# Tuning a minibinder against a HicA toxin

The surface this binder covers has two parts: a set of strands and loops rich in charged and polar side chains, and a helical stretch where leucine, proline and methionine sit beside histidine, serine and glutamines. It belongs to a HicA family toxin from a bacterial type II toxin-antitoxin system.

Target sequence: MTIKARQFDRLVQKLGLKTRSSDHLLAWFEHEGKVITRTKRSRGSSSDLPMQHSIRQQLKMNEREFQSAVGCTLTKEDYLDILRKKRLL

The binder has 90 residues and meets the toxin with two helices.

Starting design: NEIIDLLWEIDLTYQNIQVNQQILRRLQQARQSGNYGYEPGQEQDSGGSEQQQLQRLERQIRLYRRYIRRDFRRLRYFQRRLRRALRRAA

The predicted pose of the binder on its target:
Amino acid sequence: MTIKARQFDRLVQKLGLKTRSSDHLLAWFEHEGKVITRTKRSRGSSSDLPMQHSIRQQLKMNEREFQSAVGCTLTKEDYLDILRKKRLL
Amino acid sequence: NEIIDLLWEIDLTYQNIQVNQQILRRLQQARQSGNYGYEPGQEQDSGGSEQQQLQRLERQIRLYRRYIRRDFRRLRYFQRRLRRALRRAA
């Protein structure tokens, strides 16, 4: 599966990830003051992101969950449940 | 903070390399075993003729080799920047 920069950005907004511009756009999920997961995307407006498999694994999602996140059907509460089941919270 | 950002860039770049190396190994194994329909992260084989599948597989192998080479260059770049930043902070 290939994702675009705008799909990444919508995912960031929906899941409430924080971001910071570096050489890449860094993004992370914060819970109770702690960084739980973190990822990055290449900067720019290019359509396809070459690191989609890394982004999925860095966000601790399986392929089905990631497809739901990219399609904006995975809620922030769903993501919290994923992280709880993996004992990352 | 430059040092914190560089540490994150290094760690995430290293993770990208590991992920892509694993995918490349699987692609190469699929080519050697004749499993030309293999697609990374997919439950189902790719469509098309055997020749089309092999051409797609070969393109994927070249693509992931390119990603890995670029990320090694980035890793070395970030590591050099980190060394300089740490010397300035000392």

None of these binders has been made or assayed; all structures and outcomes are computed. Each step applies one or two substitutions to the incumbent, the best design so far.

## Y64F

Does the binder's Tyr64, on helix 2, need its hydroxyl? Predicted binding is essentially unchanged by Y64F, so the starting design stays. Tyrosine hydrogen-bonds to the target's His53, whereas phenylalanine rests against it. That packing, or a new hydrogen bond from binder Gln15 to target Gln58, may offset the loss.

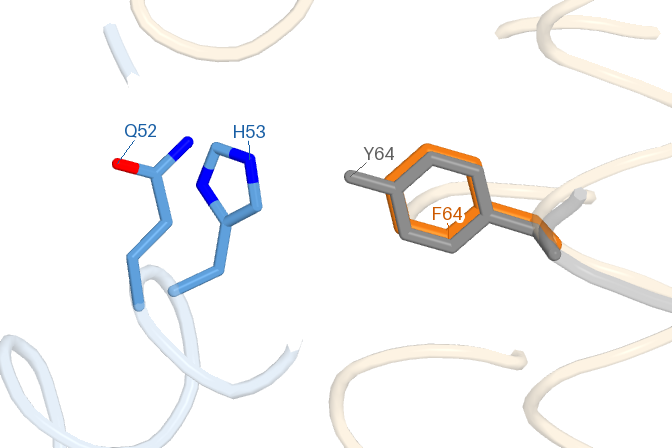
Y64F beside Gln52 and His53, with the old side chain in gray, the new one in orange and target residues in blue. Dashes in these pictures mark polar contacts in a single prediction; the text follows the consensus of the predictions, so the two can differ.

## G41H

What happens when a glycine in the binder's loop becomes histidine? G41H is predicted to be harmful and is dropped. Gly41 only grazes target Glu63, while histidine reaches the target's Met1 and hydrogen-bonds to its Gln52 and His53. These added contacts don't explain the setback; perhaps the loop needs glycine's flexibility.

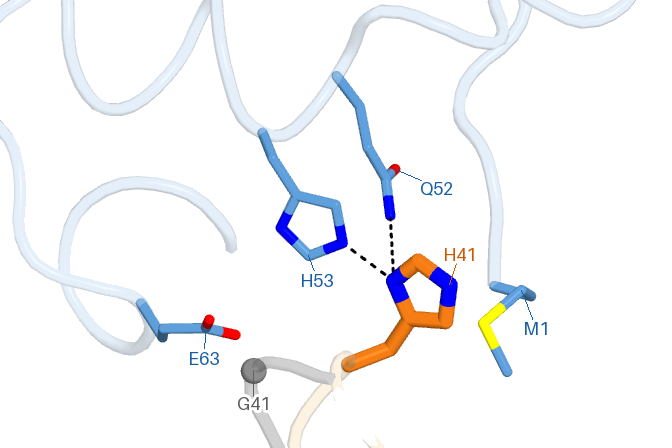
G41H with target Met1, Gln52, His53 and Glu63.

## V19W

How does tryptophan fare at position 19 of helix 1? V19W greatly reduces predicted binding and is discarded. Valine nestles against target His53, Ser54 and Gln57, but the variant cannot be placed reliably on the toxin. The indole is probably too bulky for this spot.

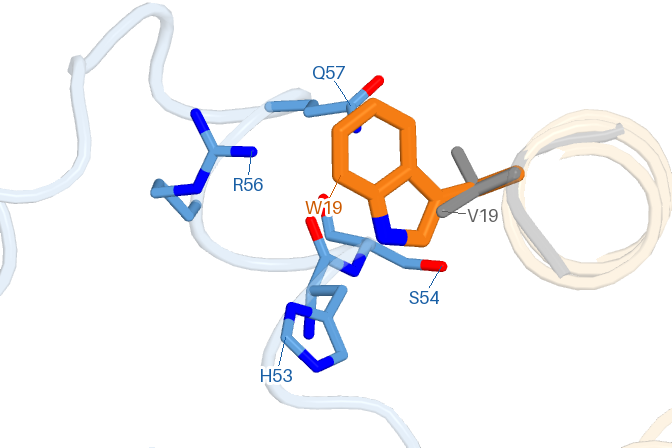
V19W overlaid on the earlier design's pose, with target His53, Ser54, Arg56 and Gln57.

## Y67A

What if Tyr67 on helix 2 shrinks to alanine? Predicted binding is improved, and Y67A becomes the incumbent. Alanine keeps the contact with target Pro50, which binder Leu63 now touches too, while binder Arg66 and Arg70 reach target Leu49. Removing the ring may let the helix settle closer to this nonpolar patch.

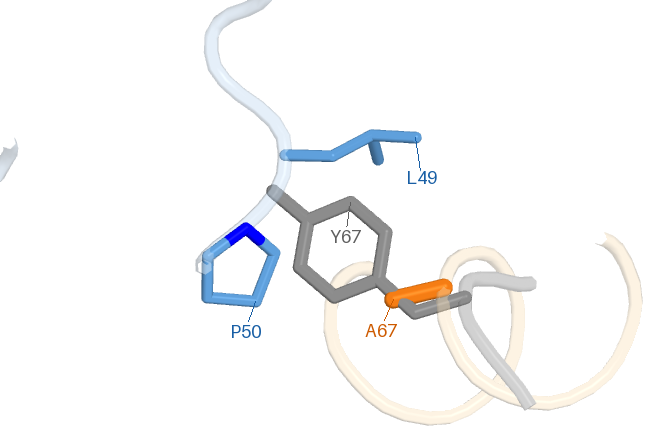
Y67A with target Leu49 and Pro50.

## V19I/L63A

What comes of enlarging the binder's Val19 while trimming its Leu63? V19I/L63A leaves predicted binding about level, and the incumbent holds. Isoleucine keeps valine's contacts with target Ser54 and Gln57 but loses His53. Alanine gives up most of leucine's packing against target Leu49 and Pro50. Other helix 1 contacts slip too, though a new salt bridge from binder Arg70 to target Asp48 may compensate.

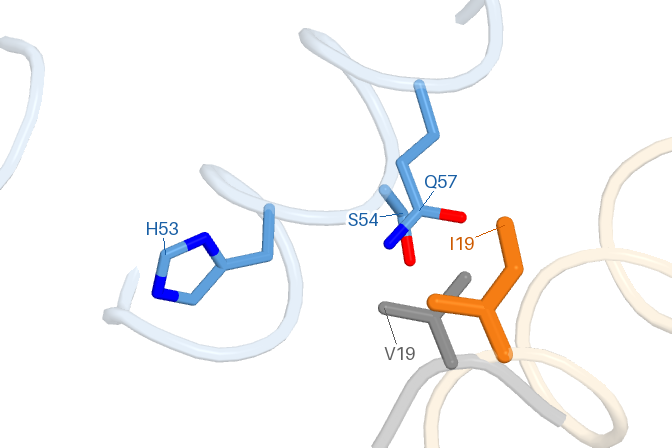
V19I with target His53, Ser54 and Gln57.

## N20F/Y64F

How does a new phenylalanine on each helix fare? N20F/Y64F is expected to be a stronger binder, and both substitutions carry forward. Where Asn20 merely brushes the target, Phe20 lies against its Pro50, Met51 and Ser54. Binder position 64 keeps its contact with target Pro50 and adds His53. Burying more nonpolar surface is a plausible reason. Y64F alone makes little difference in the starting design, but the background has since changed, so the credit belongs to the pair.

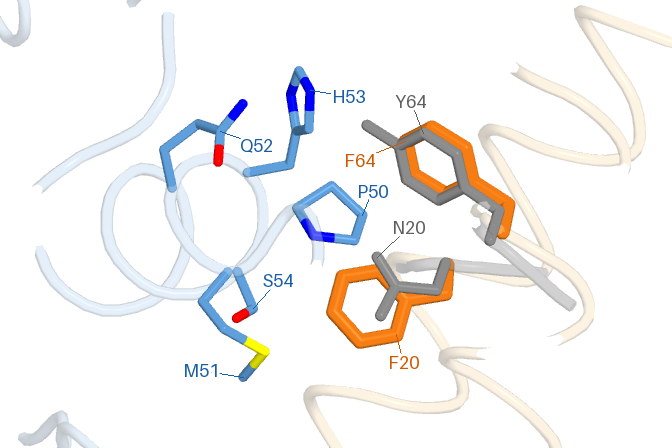
N20F/Y64F with target Pro50, Met51, Gln52, His53 and Ser54.

## D5E/L63Q

What about a longer acid on helix 1 and an amide on helix 2? D5E/L63Q is predicted to be helpful and takes over as incumbent. Glu5, like aspartate, touches target Ser22 and forms a salt bridge with Arg20. Gln63 retains target Leu49 but lets go of Pro50. Among other shifts, binder Gln60 reaches Leu49, and binder Arg70 leaves it to pair with target Asp48. This rearrangement may explain the gain, though neither substitution is tried alone.

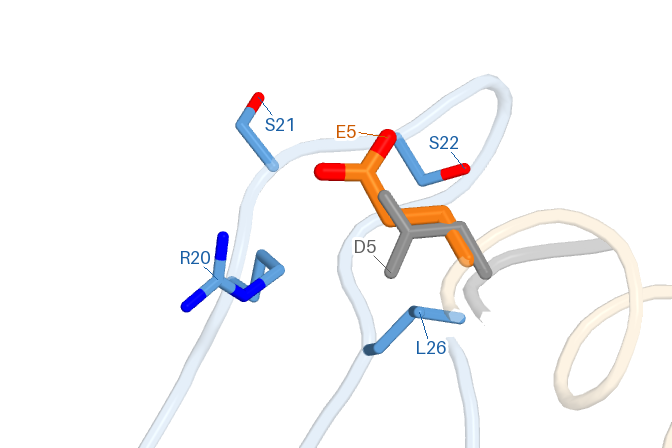
D5E with target Arg20, Ser21, Ser22 and Leu26.

## Q15H/F78K

How do histidine on helix 1 and lysine on helix 2 work together? Predicted binding falls sharply with Q15H/F78K, and neither is kept. His15 hydrogen-bonds to target Gln57 and Gln58, where Gln15 makes only glancing contact. Lys78 trades phenylalanine's packing against target Asp23 and His24 for a salt bridge to Asp23. Meanwhile, binder Glu9 loses its hydrogen bonds to the backbone of those two residues, which may outweigh the gains.

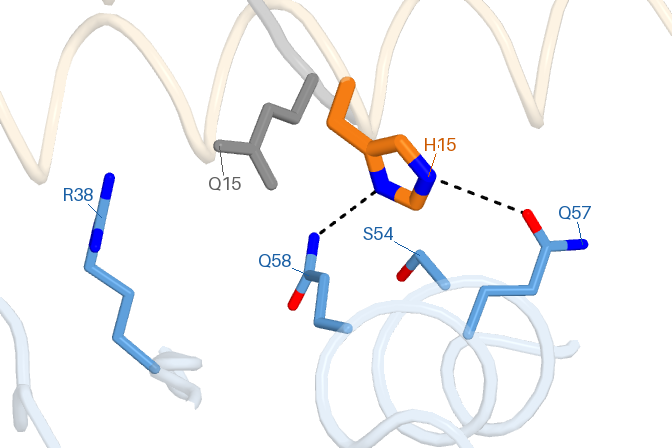
Q15H with target Arg38, Ser54, Gln57 and Gln58.

## E9F/R81H

Can rings replace a charged residue on each helix? E9F/R81H is expected to be a far weaker binder and is rejected. In the incumbent, Glu9 hydrogen-bonds to the target's loop from Ser22 to His24 and pairs with its Lys40, while Arg81 pairs with target Asp23. The variant has no dependable bound structure. Phenylalanine cannot make glutamate's polar contacts, a likely cause, although R81H may contribute.

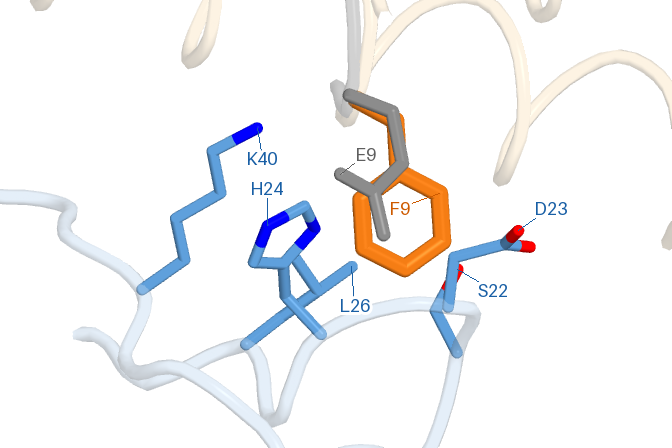
E9F overlaid on the earlier design's pose, with target Ser22, Asp23, His24, Leu26 and Lys40.

## W8T

Does helix 1 need the large ring of Trp8? W8T is predicted to be harmless but brings no gain, so tryptophan stays. Trp8 lies across target Leu26, Trp28 and Arg38. Threonine loses Trp28, keeps the others and adds a hydrogen bond to Arg38, possibly making up for its smaller surface.

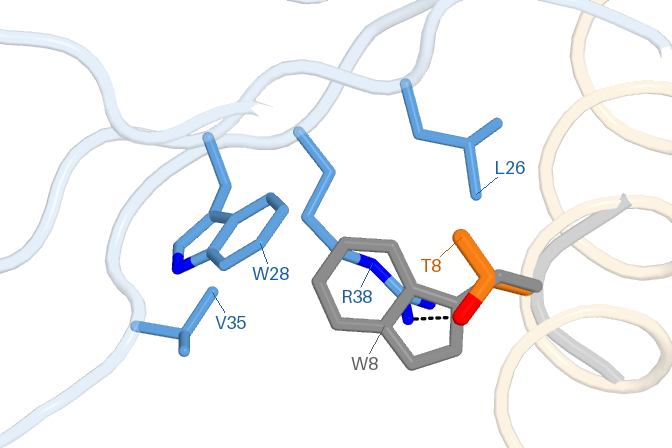
W8T with target Leu26, Trp28, Val35 and Arg38.

## D11E/Q22S

What if Asp11 grows and Gln22 shrinks, both on helix 1? Predicted binding hardly moves with D11E/Q22S, and the incumbent remains. Glu11 still touches target Arg38 but lacks aspartate's salt bridge, and Ser22 loses a faint contact with target Gln57. Neither interaction appears essential.

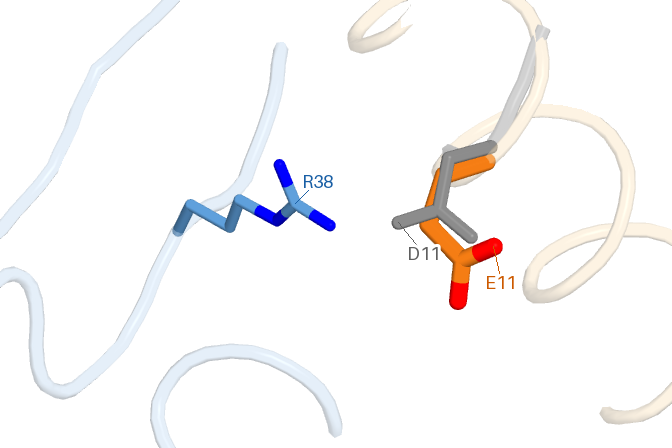
D11E with target Arg38.

## F78Y

What does a hydroxyl do for Phe78 on helix 2? F78Y is predicted to be neutral and is not adopted. Tyrosine stays against target Asp23 and hydrogen-bonds to it, but loses phenylalanine's contact with His24. This looks like an even trade.

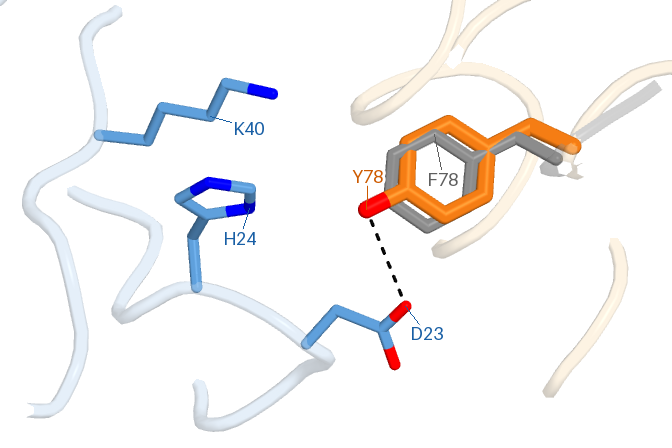
F78Y with target Asp23, His24 and Lys40.

## E9K

What follows from reversing the charge at binder position 9? Predicted binding is severely reduced, and E9K is set aside. Although Glu9 sits near the like charge of target Asp23, lysine finds no lasting contact at all. The binder shifts, losing packing against target Leu26 and Leu49. Lysine cannot accept the loop's hydrogen bonds and probably repels target Lys40.

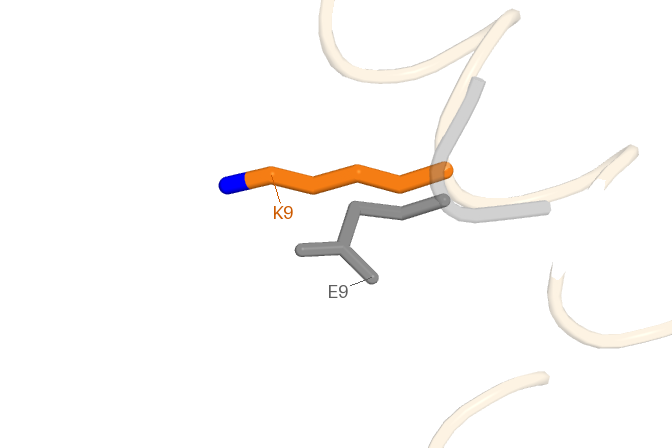
E9K, with the old binder overlaid on the new pose and no target residue near enough to draw.

## Q22I

Does a nonpolar side chain suit position 22 of helix 1? Q22I is expected to bind about as well as the incumbent, which keeps its place. Glutamine only skims target Gln57, and isoleucine makes no stable contact. As with serine earlier, the result suggests a peripheral position.

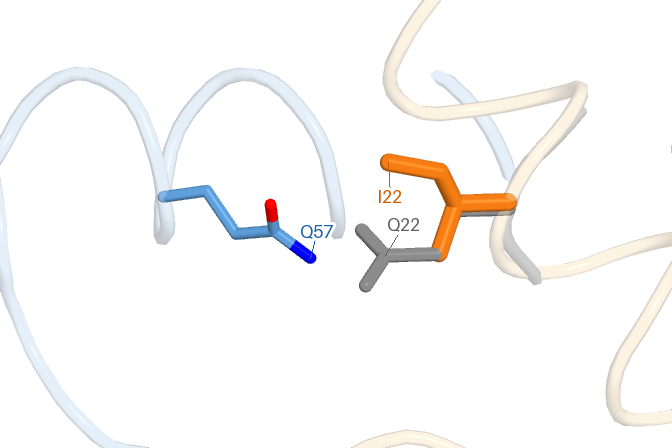
Q22I with target Gln57.

## V19I/Q42G

How does isoleucine at position 19 combine with a new glycine in the binder's loop? V19I/Q42G leaves predicted binding much the same and is not carried forward. Isoleucine touches target Ser54 and Gln57 just as valine does. Glycine loses glutamine's contact with target Glu63, perhaps balanced by binder Pro40 meeting target His53 and binder Gln15 bonding to target Gln58.

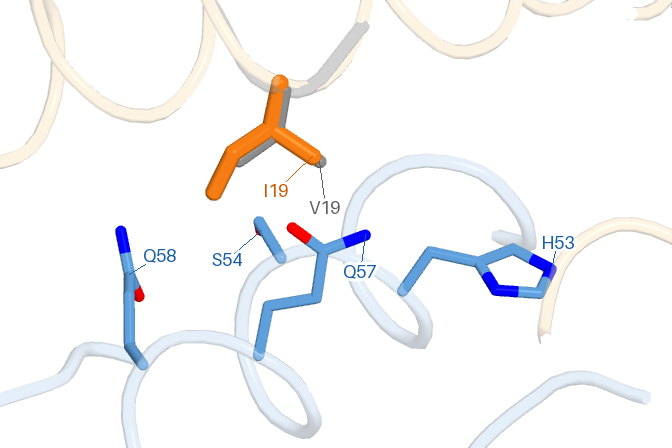
V19I with target His53, Ser54, Gln57 and Gln58.

## I23S/R74Y

What do serine on helix 1 and tyrosine on helix 2 bring? I23S/R74Y reduces predicted binding, so the incumbent stands. Ser23 scarcely reaches target His53, which isoleucine leans against. Tyr74 still touches target His24 but lacks arginine's hydrogen bond to it. Either loss could be responsible.

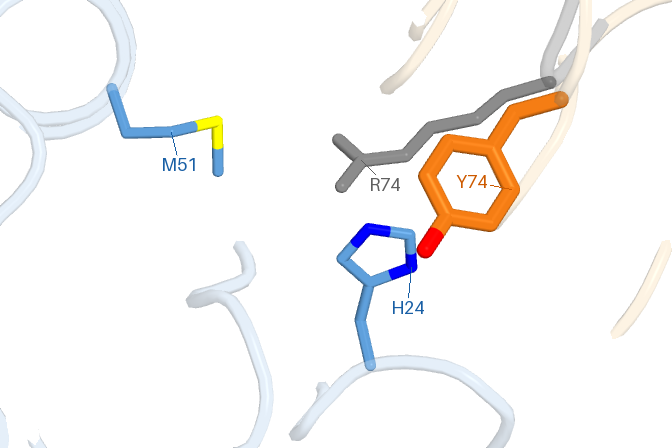
R74Y with target His24 and Met51.

## The design with D5E/N20F/L63Q/Y64F/Y67A

The best design combines Y67A, N20F/Y64F and D5E/L63Q. It is expected to be a far stronger binder than the starting design, and its interface is modelled with confidence.

Final sequence: NEIIELLWEIDLTYQNIQVFQQILRRLQQARQSGNYGYEPGQEQDSGGSEQQQLQRLERQIRQFRRAIRRDFRRLRYFQRRLRRALRRAA

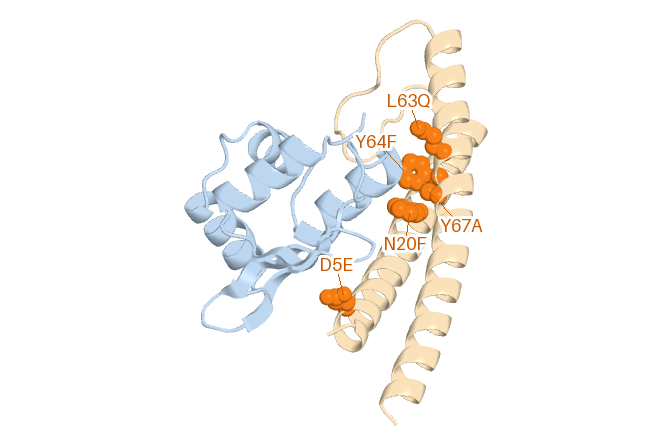
The final complex, with the target in pale blue, the binder in pale orange and side chains that differ from the start as orange spheres.

## What this target wants from a binder

The predictions most clearly favor glutamate at binder position 9, bonded to the target's Ser22 to His24 loop and Lys40. Around it, the binder's Glu5 pairs with target Arg20, its Arg74 bonds to His24, and its Arg81 pairs with Asp23. Phenylalanine or tyrosine serves at position 78.

Over the target's helical patch, they favor carefully distributed bulk: alanine at binder position 67, phenylalanines at 20 and 64, valine or isoleucine at 19, and isoleucine at 23. Glutamine at 63 is favored together with Glu5. Positions 8, 11, 22 and 42 tolerate the substitutions tried.

The predictions argue against lysine at 9, tryptophan at 19 and histidine at 41, as well as the pairs Q15H/F78K, E9F/R81H and I23S/R74Y. Added hydrogen bonds alone are a poor guide here: the favored designs keep Glu9's polar network intact while adjusting the fit around target Leu49 and Pro50.